# Substitutions in a minibinder for an HPt domain protein

The target, an HPt domain-containing protein from Flavobacteriaceae: MLAILKRELPEEIAIYKEQMRRKDFVIAAQSVHKLKHKISILGLEKSYYIAEEYEDDLKNSNIDLQLSFEDILKLLNQFVIEI

The starting minibinder, 94 residues long: NIADILKKVLKEIEEEIDEDREAFNSKGGGSDRVNVIYLLMGELLGWFYRKEKKIEKDEDLSEEEKDKKFERLERKLISIYKAFLSLLKEALKQ

Co-folded model of the target and the binder:
Amino acid sequence: MLAILKRELPEEIAIYKEQMRRKDFVIAAQSVHKLKHKISILGLEKSYYIAEEYEDDLKNSNIDLQLSFEDILKLLNQFVIEI
Amino acid sequence: NIADILKKVLKEIEEEIDEDREAFNSKGGGSDRVNVIYLLMGELLGWFYRKEKKIEKDEDLSEEEKDKKFERLERKLISIYKAFLSLLKEALKQ
């Protein structure tokens, strides 16, 4: 489980960031859904609800939580490297 | 022991939050981004606390084995705390 998380997280983050660069927000919401599942596996309940709100916002082209979500991803990536 | 270290780290974070919020307010800014970073760090500290408790309760580990696991856990927490501070500083540049 942890080894799979360590392999997949950097790739899924990169896919998400490219989708956001292209402003493909509905597709980016699908990537946030997958990332949300990884947050849930790690037991990070409050971060999960932020990701869930962001996923729904993206379906309406609302990027108000983009910087917050990307901060979650940066710290999450470091956390996964360490554990 | 790691529980005492985690309590000290949590207290230091709370004090830095209070200081940063006051400086933030004097510049006319506070943001949801800063709140998200603190919430996530609190959840990660919770994860480390639960891991520490599992190690404490593991009857298959000697005290020496527990001490080594606690030391590794502490080094990991320090590394993550440094990443947290970096993100906090970036968020405050807004």

The target site is mostly helical. It combines hydrophobic residues, including Leu44, Ile72, Leu75 and Phe79, with polar ones such as Ser47, Asp71, Gln78 and Glu82. The binder faces it with helices 2 and 3.

All structures and binding effects here are model predictions, not experimental findings. Each variant is compared with the baseline, the best design so far.

## D32H

Q: How does D32H in helix 2 fare?

A: Predicted affinity falls sharply. Binder Asp32 only grazes target Ser68, yet the histidine variant cannot be placed reliably. The contacts do not explain why.

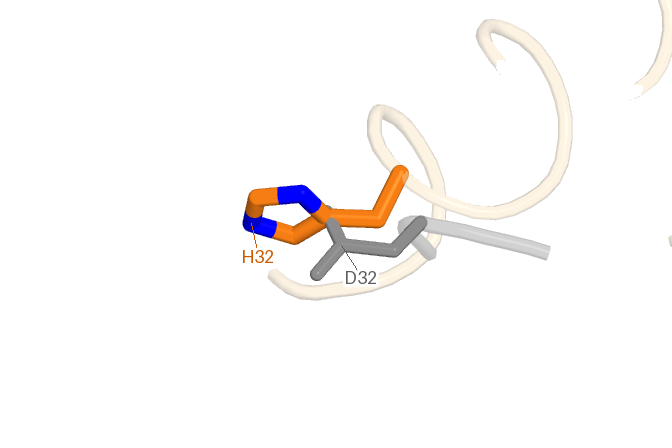
D32H overlaid on the baseline pose, old side chain gray and new orange, with no target residue (otherwise blue) near enough to draw. Only one of the repeated predictions is pictured each time, with dashes for its possible hydrogen bonds; the text goes by what most predictions agree on, which may be fewer bonds.

## R33Y

Q: What happens when R33Y puts an aromatic ring in helix 2?

A: The calculation strongly disfavors it. Binder Arg33 lies against target Leu67 and forms a salt bridge with Asp71. Tyrosine lacks the charge, which may be why no dependable pose emerges.

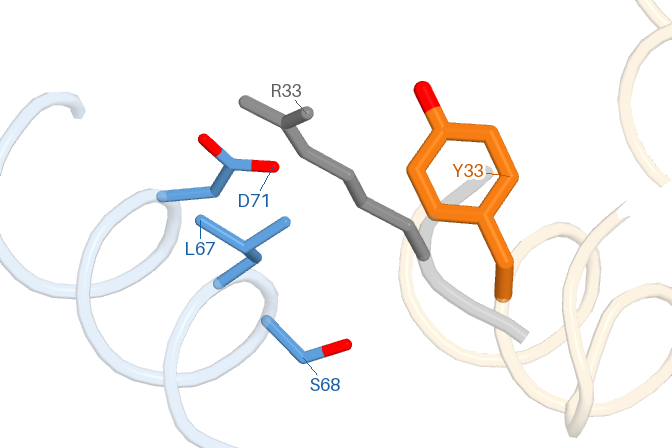
R33Y overlaid on the baseline pose, with target Leu67, Ser68 and Asp71.

## V36L

Q: What does the extra carbon of V36L do in helix 2?

A: Predicted affinity falls. Binder Val36 touches target Ile50, Ser68 and Ile72. Leucine loses Ile72 despite being larger, suggesting an awkward fit.

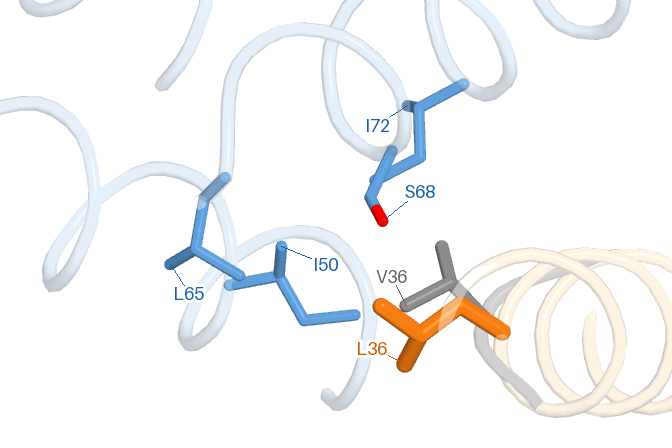
V36L with target Ile50, Leu65, Ser68 and Ile72.

## R33K

Q: R33K exchanges one positive side chain for another; what follows?

A: Predicted affinity falls steeply. Lysine only brushes target Asp71, losing the salt bridge and the Leu67 contact, although binder Leu39 gains target Lys46. Arginine's reach and forked tip seem to matter beyond its charge.

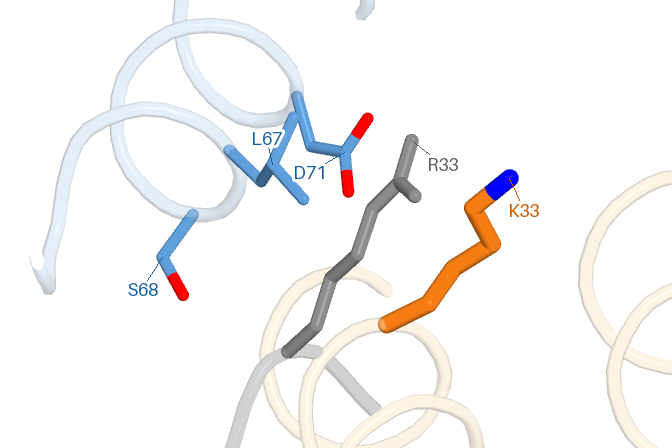
R33K with target Leu67, Ser68 and Asp71.

## L87N

Q: How does the polar substitution L87N fare in helix 3?

A: It is disfavored by the calculation. Binder Leu87 rests against target Lys74 and Leu75. Asparagine keeps Leu75 and hydrogen-bonds to Lys74 and Gln78, while binder Leu44 loses target Leu75. The new bonds apparently cannot repay the lost hydrophobic packing.

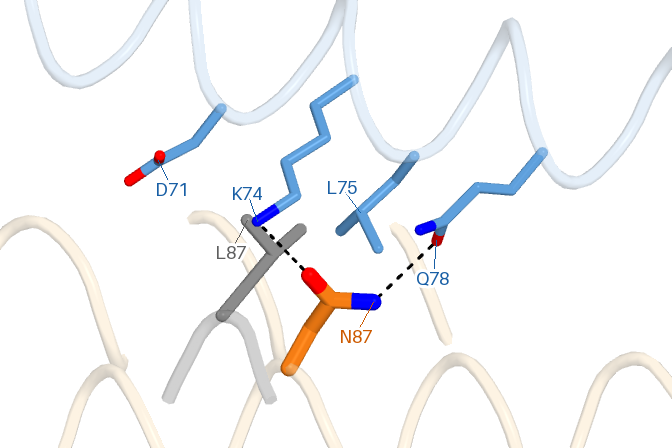
L87N with target Asp71, Lys74, Leu75 and Gln78.

## R33H

Q: What about histidine, in R33H?

A: Predicted affinity falls a long way, and the pose is uncertain. Short and mostly neutral, histidine probably cannot reproduce arginine's salt bridge to target Asp71.

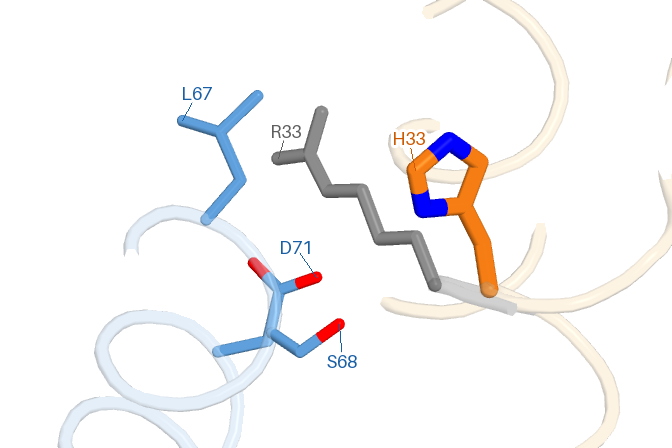
R33H overlaid on the baseline pose, with target Leu67, Ser68 and Asp71.

## W47V

Q: What comes of shrinking a helix 2 side chain with W47V?

A: The calculation heavily disfavors it. Binder Trp47 covers target Phe79 and Ile83, a hydrophobic surface that valine is probably too small to span. The variant has no reliable placement.

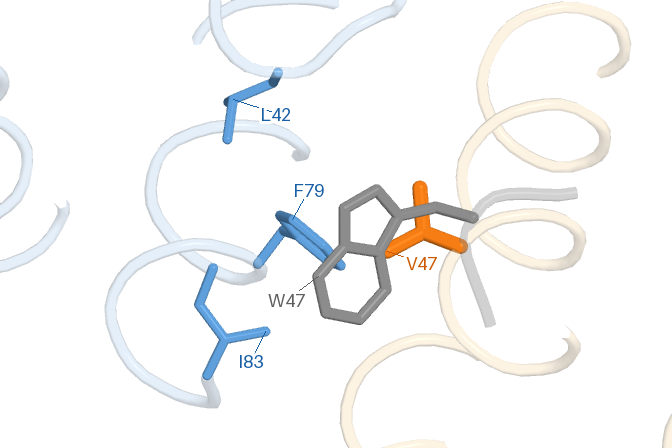
W47V with target Leu42, Phe79 and Ile83.

## L87F

Q: L87F adds hydrophobic bulk; what is the effect?

A: A large fall in predicted affinity. The rigid ring may not fit where leucine meets target Lys74 and Leu75, but there is no trustworthy pose to confirm this.

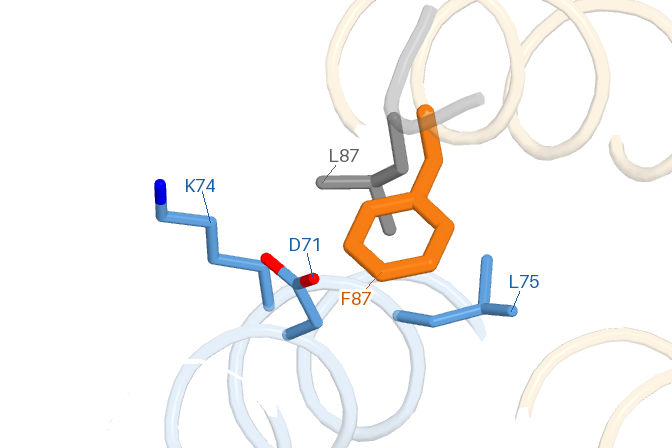
L87F overlaid on the baseline pose, with target Asp71, Lys74 and Leu75.

## I80A

Q: How does helix 3 respond to trimming by I80A?

A: Predicted affinity falls sharply. Binder Ile80 sits against target Phe79 and Glu82. Alanine plausibly leaves a gap, though the variant's binding mode is unresolved.

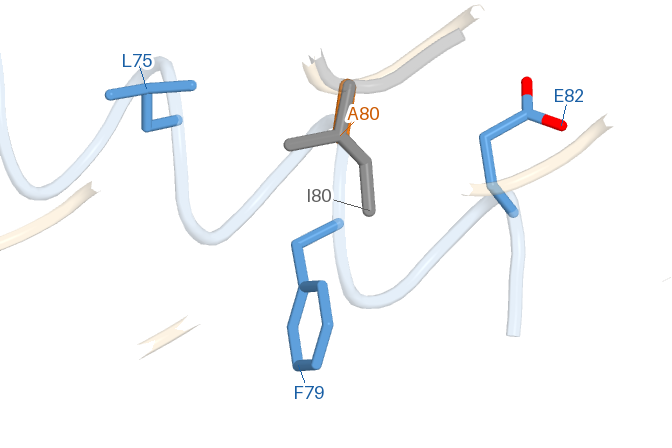
I80A with target Leu75, Phe79 and Glu82.

## V36A

Q: How does helix 2 respond to trimming by V36A?

A: Predicted affinity rises sharply, and this becomes the baseline. Alanine keeps target Ile72 while giving up Ile50 and Ser68. Binder Lys27, in a loop, gains salt bridges to target Glu53 and Asp57 and touches Asp64. Binder Arg33 loses packing against target Asp71 but escapes the like charge of Lys74. Given leucine's result, a small side chain may let the binder settle more comfortably.

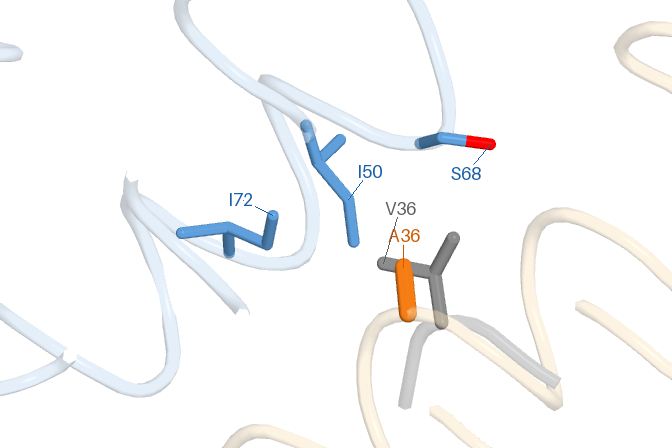
V36A with target Ile50, Ser68 and Ile72.

## L44I

Q: What does moving a side-chain branch with L44I do in helix 2?

A: The calculation favors it, making V36A/L44I the baseline. Isoleucine retains target Leu75 and Phe79 but leaves the target's own Leu44. Binder Leu40 now reaches target Leu76. That added hydrophobic packing may outweigh binder Lys27 and Arg33 losing target Asp57 and Ser68, respectively.

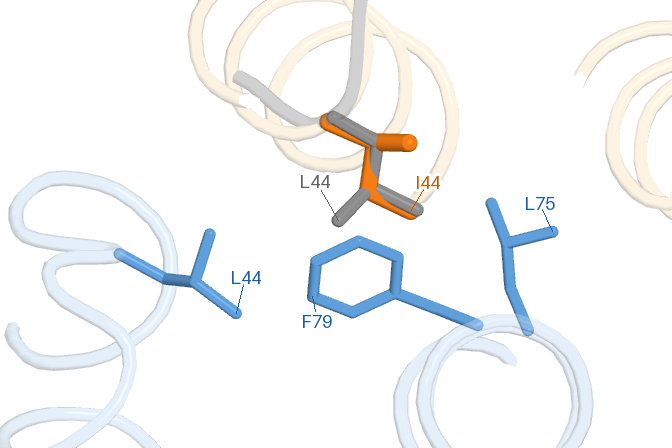
Binder L44I with target Leu44, Leu75 and Phe79.

## F84I

Q: F84I removes a ring from helix 3; how does it compare?

A: Predicted affinity falls. Both side chains touch target Leu75, but binder Leu40, Met41 and Ile80 lose target Leu76, Leu75 and Gln78, respectively. The ring may support the surrounding packing.

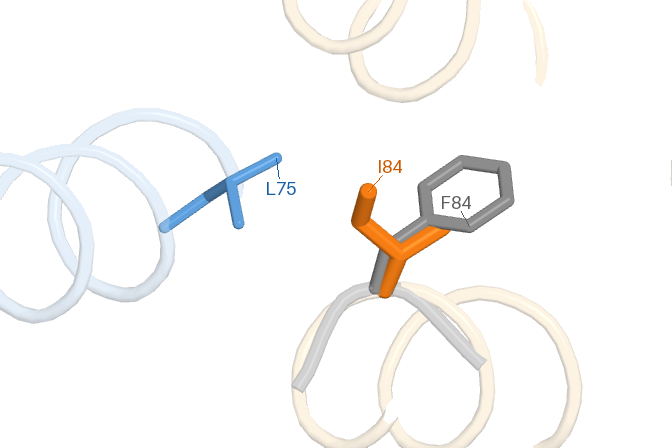
F84I with target Leu75.

## I44M

Q: What happens with the unbranched side chain of I44M?

A: The variant is disfavored by the calculation. Methionine still meets target Leu75 and Phe79, but binder Leu40 loses target Leu76 and binder Met41 loses target Leu75. Stiffer isoleucine may position these neighbors better.

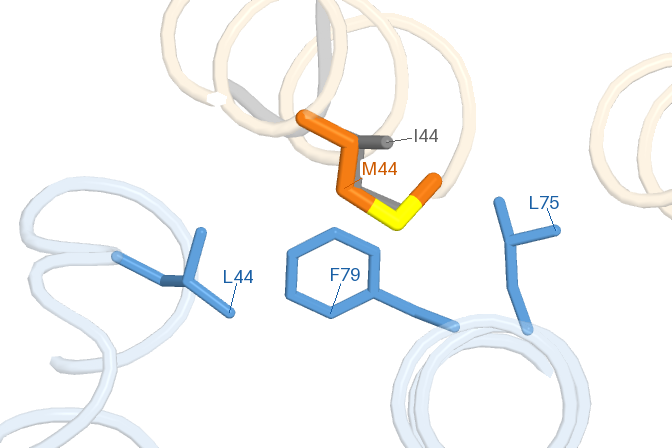
Binder I44M with target Leu44, Leu75 and Phe79.

## I80Y

Q: How does the larger side chain of I80Y fare?

A: Predicted affinity falls steeply. Tyrosine keeps target Gln78 and Phe79 and trades Glu82 for Leu75. Binder Ile37 also gains target Leu75, but binder Met41 and Ile44 lose it, suggesting that the ring disrupts helix 2 packing.

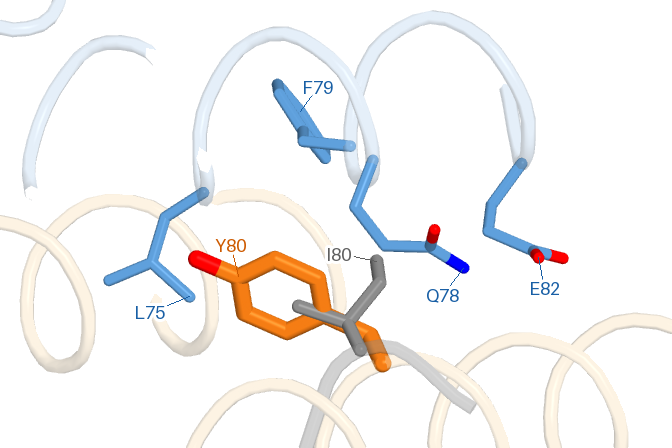
I80Y with target Leu75, Gln78, Phe79 and Glu82.

## E43K

Q: What follows from reversing a helix 2 charge with E43K?

A: The calculation strongly disfavors it. Binder Glu43 hydrogen-bonds to the backbone of target Glu45, Lys46 and Ser47, and to the Ser47 side chain. Lysine retains only a contact with target Leu44. The carboxylate probably caps exposed NH groups at the start of a target helix, which lysine cannot do.

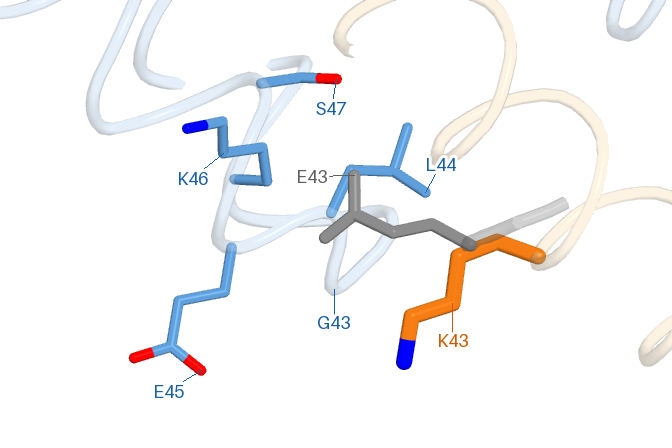
E43K with target Gly43, Leu44, Glu45, Lys46 and Ser47.

## L87Y

Q: What does a hydroxyl-bearing ring do in L87Y?

A: Predicted affinity falls. In this baseline, binder Leu87 touches target Asp71, Lys74 and Leu75; tyrosine loses Asp71. Hydrogen bonds from binder Lys76 to target Glu82 and binder Ser79 to target Gln78 also disappear, perhaps because helix 3 shifts.

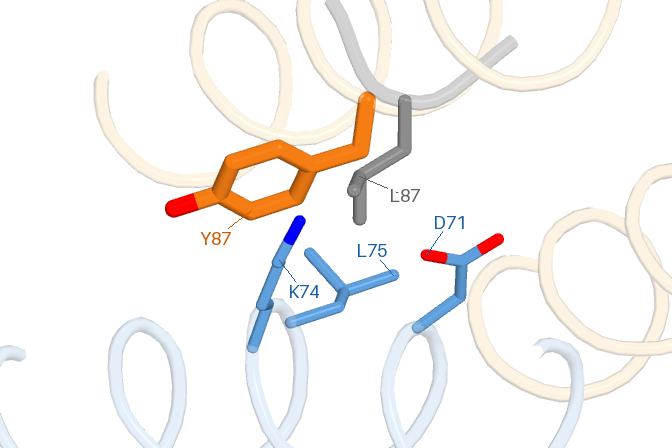
L87Y with target Asp71, Lys74 and Leu75.

## L87F revisited

Q: How does L87F fare on the current baseline?

A: It is again strongly disfavored by the calculation. Phenylalanine keeps target Lys74 and Leu75 but loses Asp71. Binder Leu40 separates from target Leu44 and Leu76, and binder Met41 from target Leu75, so the ring seems to disturb packing across the interface.

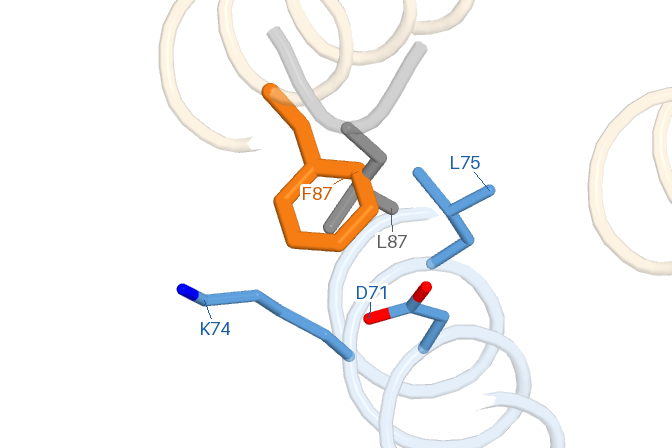
L87F with target Asp71, Lys74 and Leu75.

## What this target wants from a binder

The best design overall is V36A/L44I, with a confidently modelled interface and predicted affinity far above the start: NIADILKKVLKEIEEEIDEDREAFNSKGGGSDRVNAIYLLMGEILGWFYRKEKKIEKDEDLSEEEKDKKFERLERKLISIYKAFLSLLKEALKQ

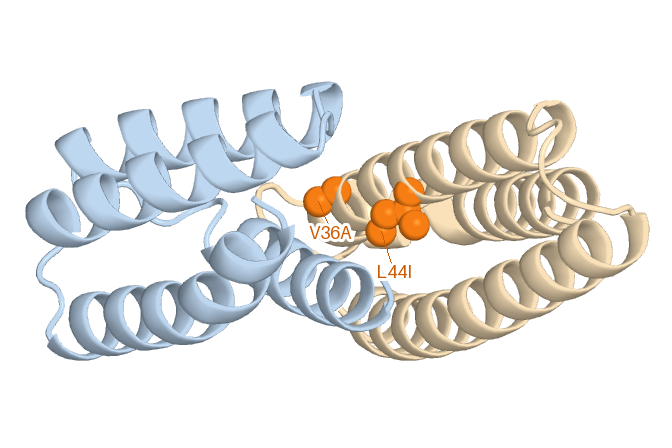
The final complex, target pale blue and binder pale orange, with the V36A/L44I side chains as orange spheres.

The predictions favor closely fitted hydrophobic side chains around target Leu75 and Phe79, supplied by binder Leu40, Ile44, Trp47, Ile80, Phe84 and Leu87. Shape matters: isoleucine is preferred to leucine or methionine at binder position 44, and small alanine to valine or leucine at 36.

They also favor two polar anchors on the binder: Arg33, paired with target Asp71, and Glu43, bonded to the target backbone from Glu45 to Ser47. Binder Asp32 is preferred to histidine for unclear reasons.

The calculations argue against replacing those anchors, shrinking binder Trp47, Ile80 or Phe84, placing rings at 80 or 87, or trading Leu87 for asparagine's hydrogen bonds.